Scientist: This site on the Ligilactobacillus bacteriocin immunity protein mixes greasy and charged helical side chains with a polar loop. How does an antibody Fv cover the first while satisfying the rest?

The target sequence is: MEEKITENEIVRESYNFILDSSITDNERKAFINFKNSLGVGTEFSSALLDLSGDLRQIAVKNISKHVGLTPNVSEFYQKIVNYGQIKLNWARGLASYGMLF

The starting Fv is: VH: EVQLVQSGAEVKKPGSSVKVSCKASGGSSSIILISWVRQAPGQGLEWMGVILIQVGVTNYAQKFQGRVTITADESTSTAYMELSSLRSEDTAVYYCARWKKPEESNRSLAYWGQGTLVTVSS VL: NFMLTQPHSVSESPGKTVTISCTRSSGSYGSYGVQWYQQRPGSAPTTVIYDNSKRPSGVPDRFSGSIDSSSNSASLTISGLKTEDEADYYCQSYGSNDVTMVFGGGTKLTVL

This is the structural model for those sequences.
Amino acid sequence: MEEKITENEIVRESYNFILDSSITDNERKAFINFKNSLGVGTEFSSALLDLSGDLRQIAVKNISKHVGLTPNVSEFYQKIVNYGQIKLNWARGLASYGMLF
Amino acid sequence: EVQLVQSGAEVKKPGSSVKVSCKASGGSSSIILISWVRQAPGQGLEWMGVILIQVGVTNYAQKFQGRVTITADESTSTAYMELSSLRSEDTAVYYCARWKKPEESNRSLAYWGQGTLVTVSS
Amino acid sequence: NFMLTQPHSVSESPGKTVTISCTRSSGSYGSYGVQWYQQRPGSAPTTVIYDNSKRPSGVPDRFSGSIDSSSNSASLTISGLKTEDEADYYCQSYGSNDVTMVFGGGTKLTVL
């Protein structure tokens, strides 16, 4: 059971992945790109959506090998997807993210 | 044909600083992570920290936090380790080392520099 | 924040088998893995086992690694000992962030 992750925790965990011995270089590149985007002033929600998309693309690419993201990245990915869905619901007022998929 | 070539041996006085270089060559990866590991005479291996050369992001072992600074020059593929406030117990061989390339899931330090002896004496 | 504990020294005769232990003080080896390095005098270390039990190319199959989860201990086993196996052996693992490395204190193997 994961607590709701904060923006600061997302940034910190993403930066730790850059040096993480357990992840793939494709995953590492996604986290490097996220860091660089924030460094040039990209808005956090936009940078996070890009990171989420990059990790999803890696997972799709790995389907032929019957593997997903590495375990720690997969766990983190679920946290940031949940964060993004909650923020989308708030930003759209009463609109449900169930209508958007 | 990955190679790590380090700067030469140094003799330092207590209280001074030392900066050791590690030039990475060979391979085609755009991602180079360099760890620094030291070994005092007759003693074991001790991890000091790591840097990703291309971004400059670092992590330091708690023991060295505040005394070690690891930097990089991406244009020359060179990492640097600076240790300040030297004491006699900092006399050691300092190694840089690198993980194997990502095609092989291998979390060991597969490539090592030749080592740099730093002697701290009064 | 953890320690890896190895015996200070072991010895055995050529042709025999030796096992070097490495006990992790906290956290499971199953999550972080163990690597083993051989260091001959005057040389940098070389990897003999990674990811608990895997051998790099060129390392003879008489080197093997294992983990005992119940005791949170790793073992390097060298069968058919040769005099060139006389070296220092270090275990290494990762902290909870998978970035920080910790080495064991090292084991001096003497082949008599």

Colleague: Every structure and outcome here comes from prediction, and none from experiment. Numbering runs sequentially along each chain. Binder residues carry VH or VL, and all others belong to the target.

Scientist: VH Val57, in CDR-H2, rests against target Leu19 and Lys35. What does valine 57 to tyrosine do?

Colleague: It is predicted to be severely damaging, so the start remains the baseline. No reliable pose emerges; the ring is probably too bulky for this spot.

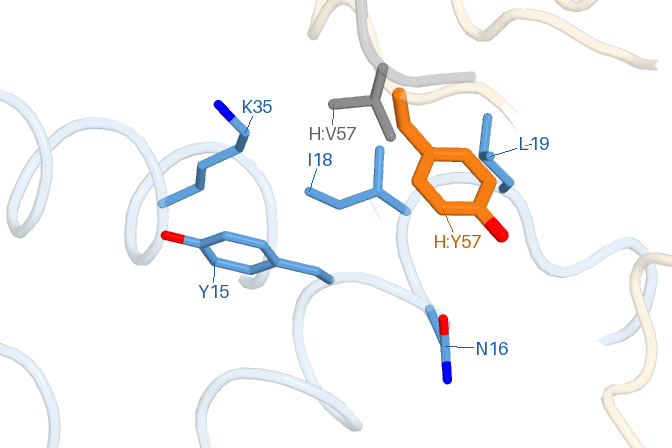
VH valine 57 to tyrosine, overlaid on the baseline pose, with the old side chain gray, the new one orange, and target residues including Leu19 and Lys35 blue. Each close-up shows one of several predicted models, with close polar atoms joined by dashes; the text follows the consensus of the predictions, so the two can differ.

Scientist: In CDR-H1, VH Ile31 touches Asp25, Arg28 and Lys29. What about isoleucine 31 to leucine?

Colleague: That candidate is predicted to bind more tightly and becomes the baseline. Leucine keeps those neighbours and also reaches Ile32, perhaps because branching farther from the backbone suits this helix face. Other contacts rearrange: VH Val57 gains Ile18, and a hydrogen bond to Ser21 passes from VH Arg107 to VH Trp99.

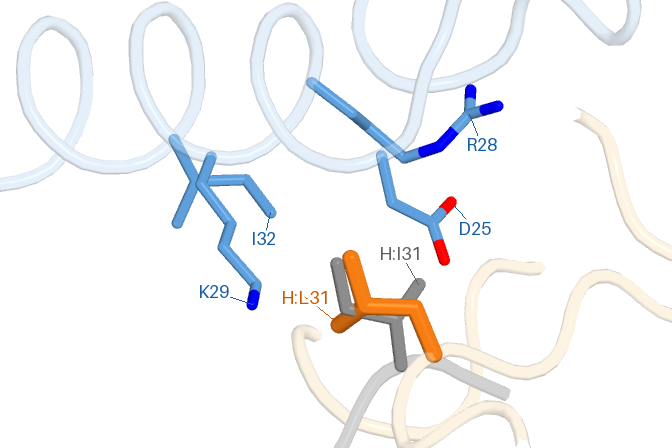
VH isoleucine 31 to leucine, with target Asp25, Arg28, Lys29 and Ile32.

Scientist: So VH Trp99, in CDR-H3, both touches Ser21 and hydrogen-bonds to it. How does tryptophan 99 to arginine fare?

Colleague: It is expected to enhance affinity greatly, and it carries forward. Arginine bonds to the Ser21 backbone, VH Arg107 regains its bond to that serine, and VL Tyr94 settles against it. A flexible donor seems to suit this polar loop well enough to outweigh the positive charge of nearby Arg28.

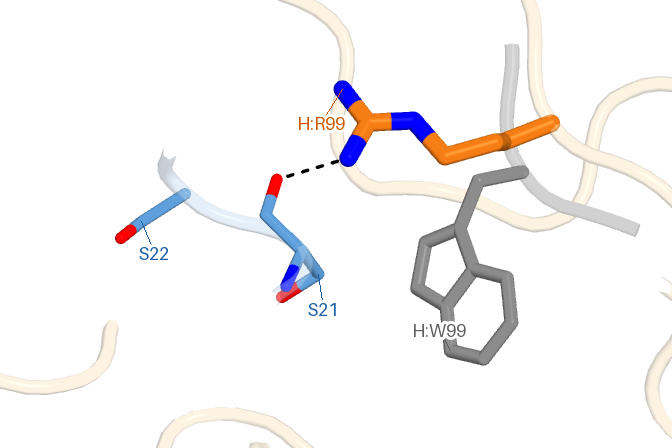
VH tryptophan 99 to arginine, beside target Ser21 and Ser22.

Scientist: VL Val99, in CDR-L3, sits against Leu19. What happens with valine 99 to leucine?

Colleague: By the model, this candidate is far less likely to bind, so valine stays. Its placement is too uncertain to read contacts from, though the longer side chain may crowd Leu19.

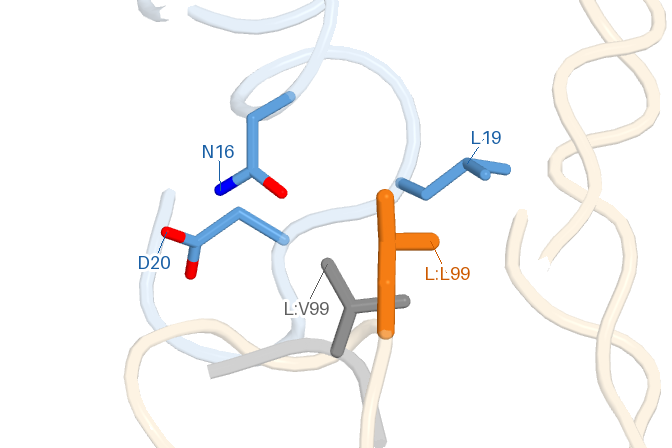
VL valine 99 to leucine, overlaid on the baseline pose near target Asn16, Leu19 and Asp20.

Scientist: VH Leu31 lies across Asp25, Arg28, Lys29 and Ile32. And leucine 31 to asparagine?

Colleague: The substitution is predicted to be strongly deleterious, and leucine is kept. No dependable complex emerges. Although most of those neighbours are charged, their carbon stems and Ile32 probably offer a surface better matched by leucine or isoleucine than by an amide.

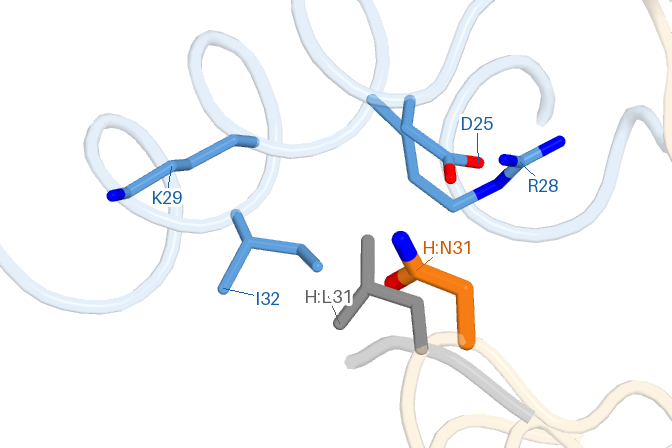
VH leucine 31 to asparagine, with target Asp25, Arg28, Lys29 and Ile32.

Scientist: VH Pro102, in CDR-H3, meets Thr24 and Asp25. What follows from proline 102 to asparagine?

Colleague: The Fv is predicted to bind much more weakly, so the baseline holds. The pose moves, and asparagine finds no consistent partner. Proline's ring may both supply a contact surface and hold the loop in shape.

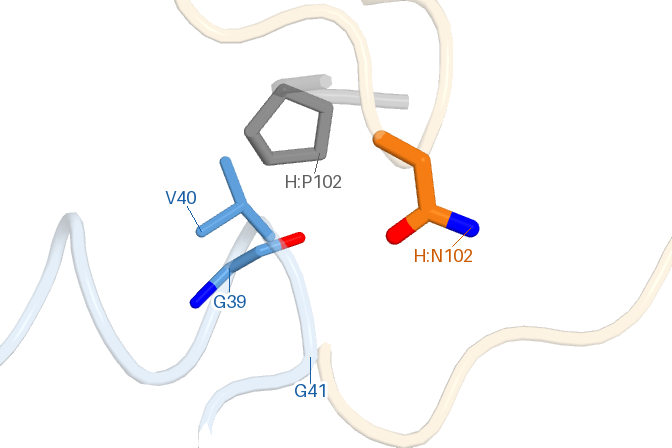
VH proline 102 to asparagine, with the baseline binder overlaid on the new pose near target Gly39, Val40 and Gly41.

Scientist: VH Leu52, in CDR-H2, leans on Ile32. How about leucine 52 to isoleucine?

Colleague: That is expected to reduce affinity sharply and is dropped. Isoleucine touches Ile18, Leu19 and Arg28 instead, while VH Leu31 also loses Ile32 and VH Leu33 trades Leu19 for Arg28. Moving the branch apparently unsettles the hydrophobic fit around Ile32.

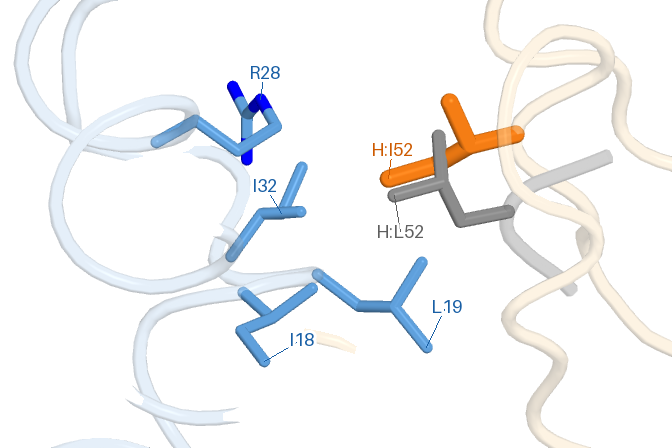
VH leucine 52 to isoleucine, among target Ile18, Leu19, Arg28 and Ile32.

Scientist: VH Val57 now contacts Ile18, Leu19 and Lys35. What of valine 57 to aspartate?

Colleague: Binding is far less likely, by the model, and valine remains. There is no trustworthy pose. Aspartate could in principle pair with Lys35, but stripping water from a charge beside Ile18 and Leu19 probably costs more.

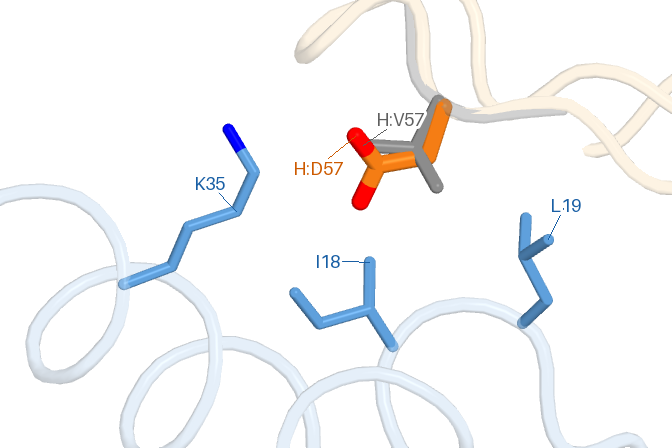
VH valine 57 to aspartate, overlaid on the baseline pose with target Ile18, Leu19 and Lys35.

Scientist: Next door, VH Thr58 only grazes Leu19. What does threonine 58 to alanine give?

Colleague: It is predicted to be very damaging and is left behind. The complex cannot be placed with confidence, and so faint a contact doesn't explain why. Threonine might support the shape of CDR-H2.

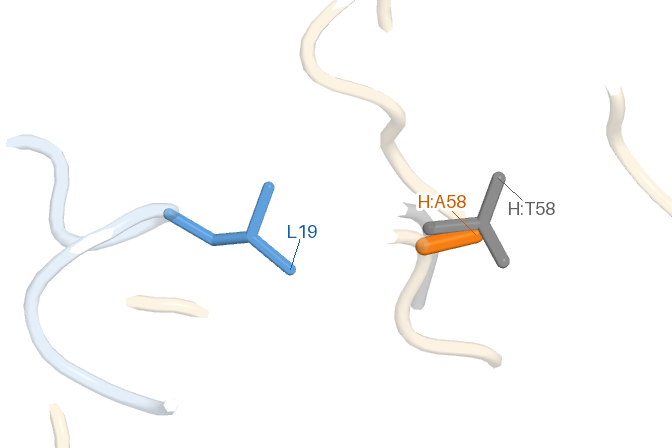
VH threonine 58 to alanine, near target Leu19.

Scientist: VL Tyr94, in CDR-L3, rests on Ser21. And tyrosine 94 to asparagine?

Colleague: This candidate is predicted to bind far more weakly, so tyrosine stays. Asparagine hydrogen-bonds to Ser21, but VH Arg107 loses its hold on that serine and VH Val57 loses Ile18. The ring may organize its neighbours in a way that new hydrogen bonds cannot replace.

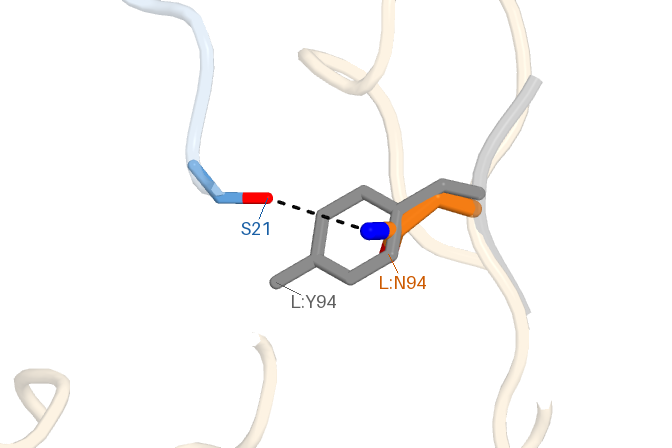
VL tyrosine 94 to asparagine, beside target Ser21.

Scientist: In the same loop, VL Asn97 bonds through its backbone to Asn16. How does asparagine 97 to glutamine compare?

Colleague: A large reduction in affinity is expected, and the baseline stands. Glutamine bonds to Asn16 and the Glu13 backbone and touches Asp20. However, VH Leu31 loses Ile32 and VH Arg107 loses its Ser21 bond, suggesting that the longer reach disturbs more valuable contacts.

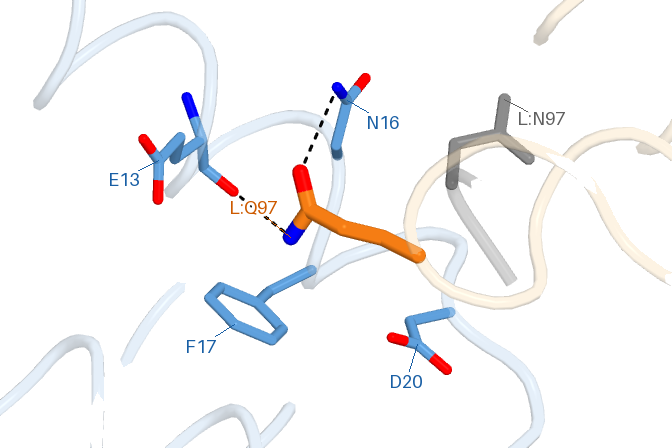
VL asparagine 97 to glutamine, with target Glu13, Asn16, Phe17 and Asp20.

Scientist: VL Asp98 touches Ser22 and the similarly charged Asp20, hydrogen-bonds to Asn72, and holds Ser21 through its backbone. What about aspartate 98 to asparagine?

Colleague: It is predicted to be beneficial and joins the baseline. Asparagine keeps the Ser21 bonds and the Asp20 contact, while giving up Ser22 and Asn72. Relief of repulsion from Asp20 likely outweighs those losses.

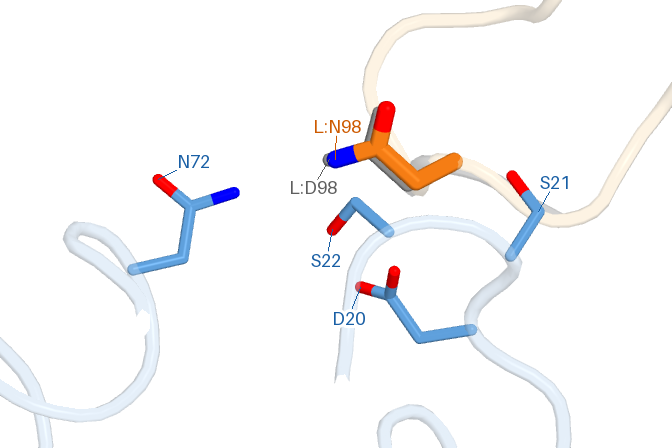
VL aspartate 98 to asparagine, with target Asp20, Ser21, Ser22 and Asn72.

Scientist: VH Ser29, in CDR-H1, hydrogen-bonds to Asp25. What comes of serine 29 to arginine?

Colleague: The substitution is predicted to be about neutral, so serine is retained. Arginine forms no lasting contact with the target, even with the oppositely charged Asp25. The serine's bond therefore seems to contribute little.

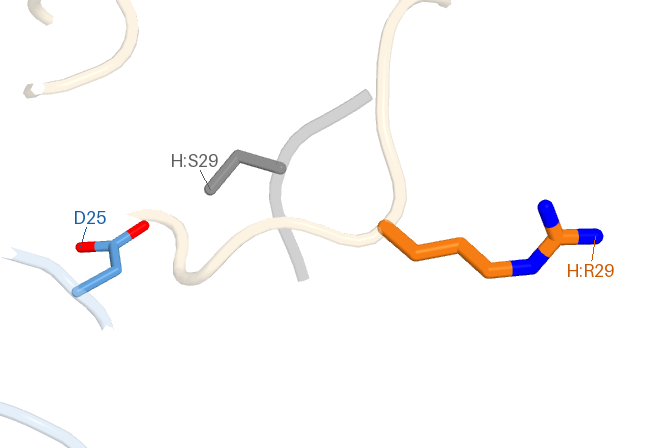
VH serine 29 to arginine, near target Asp25.

Scientist: VH Asn59, in CDR-H2, just brushes Leu19. And asparagine 59 to tryptophan?

Colleague: That candidate is much less likely to bind, by the model, and is set aside. Tryptophan meets Ile63 in an altered pose, while VH Leu31 loses Lys29, VH Val57 loses Ile18 and VH Arg107 loses Ser22. Accommodating the large ring probably displaces the Fv.

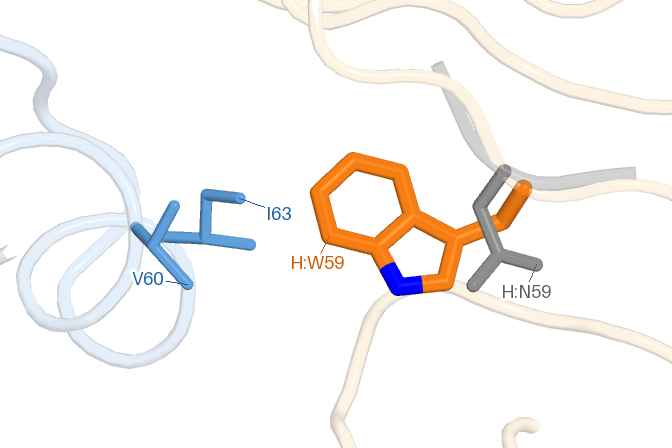
VH asparagine 59 to tryptophan, with the baseline binder overlaid on the new pose near target Val60 and Ile63.

Scientist: With VH Val57 against Ile18, Leu19 and Lys35, what does valine 57 to isoleucine do?

Colleague: It is predicted to be tolerated, with no clear gain, so the baseline keeps valine. Isoleucine touches the same residues. Taken with tyrosine and aspartate, this suggests room for an extra carbon, provided the side chain stays compact and nonpolar.

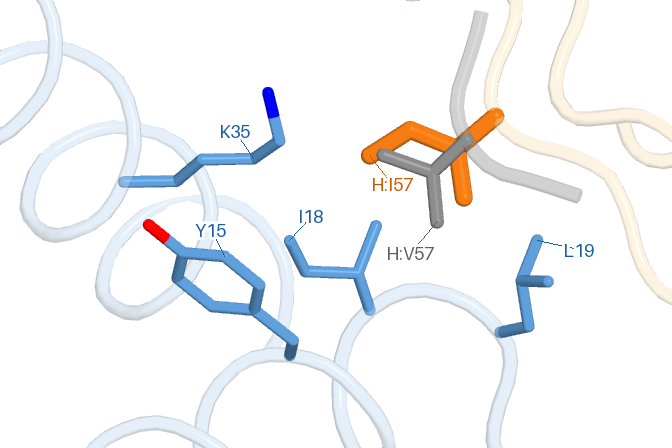
VH valine 57 to isoleucine, with target Tyr15, Ile18, Leu19 and Lys35.

Scientist: VH Arg107, in CDR-H3, hydrogen-bonds to Ser21 and lies against Ser22. How does arginine 107 to histidine fare?

Colleague: The candidate is predicted to bind more weakly, so arginine stays. Histidine touches Ser21 but lacks the bond and the Ser22 contact, probably because it is shorter and less flexible. A new bond from VL Asn98 to Asp20 apparently does not compensate.

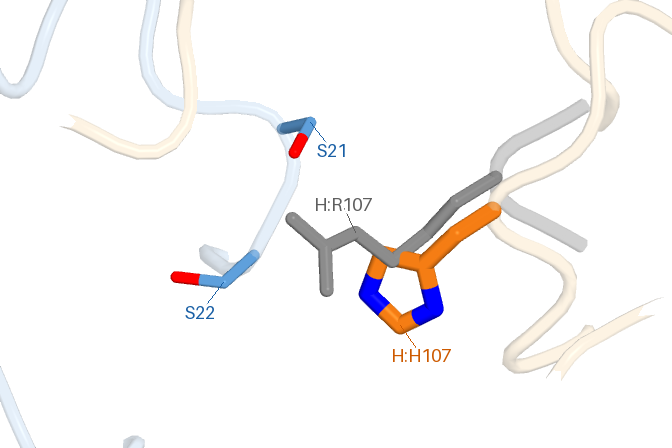
VH arginine 107 to histidine, beside target Ser21 and Ser22.

Scientist: Which design ranks highest overall?

Colleague: The one combining VH isoleucine 31 to leucine, VH tryptophan 99 to arginine and VL aspartate 98 to asparagine. It is predicted to bind far more tightly than the start, with a confidently modelled interface.

Its sequence is: VH: EVQLVQSGAEVKKPGSSVKVSCKASGGSSSLILISWVRQAPGQGLEWMGVILIQVGVTNYAQKFQGRVTITADESTSTAYMELSSLRSEDTAVYYCARRKKPEESNRSLAYWGQGTLVTVSS VL: NFMLTQPHSVSESPGKTVTISCTRSSGSYGSYGVQWYQQRPGSAPTTVIYDNSKRPSGVPDRFSGSIDSSSNSASLTISGLKTEDEADYYCQSYGSNNVTMVFGGGTKLTVL

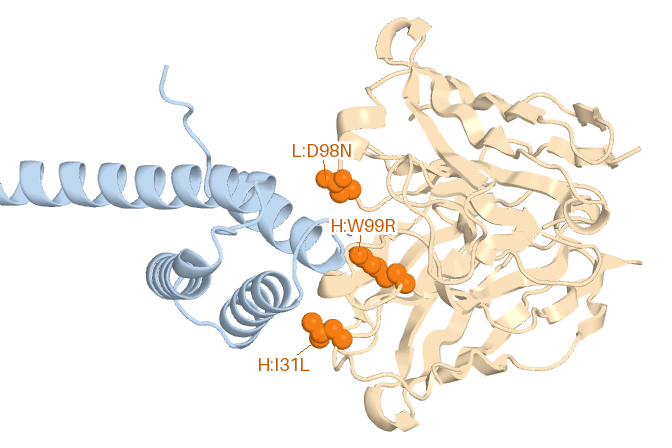
The whole final complex, with the target pale blue, the binder pale orange, and side chains that differ from the start as orange spheres.

Scientist: What does this target want from a binder?

Colleague: On the helices, the predictions favor precisely shaped aliphatic side chains: VH Leu31, VH Leu52 and VH Val55 around Ile32, and VH Leu33, VL Val99 and valine or isoleucine at VH 57 around Leu19.

At the loop, they favor hydrogen bonds to Ser21 from VH Arg99, VH Arg107 and the backbone of VL Asn98, whose neutral side chain suits Asp20. VL Tyr94, VL Asn97 and VH Pro102 are best kept around that network, as is VH Thr58 despite its faint contact.

They disfavor large rings at VH 57 or VH 59, extra length at VL 97 or VL 99, polar replacements at VH 31 or VH 57, and negative charge beside Asp20. New contacts are not predicted to help when they come at the cost of the fit around Ile32 or Ser21.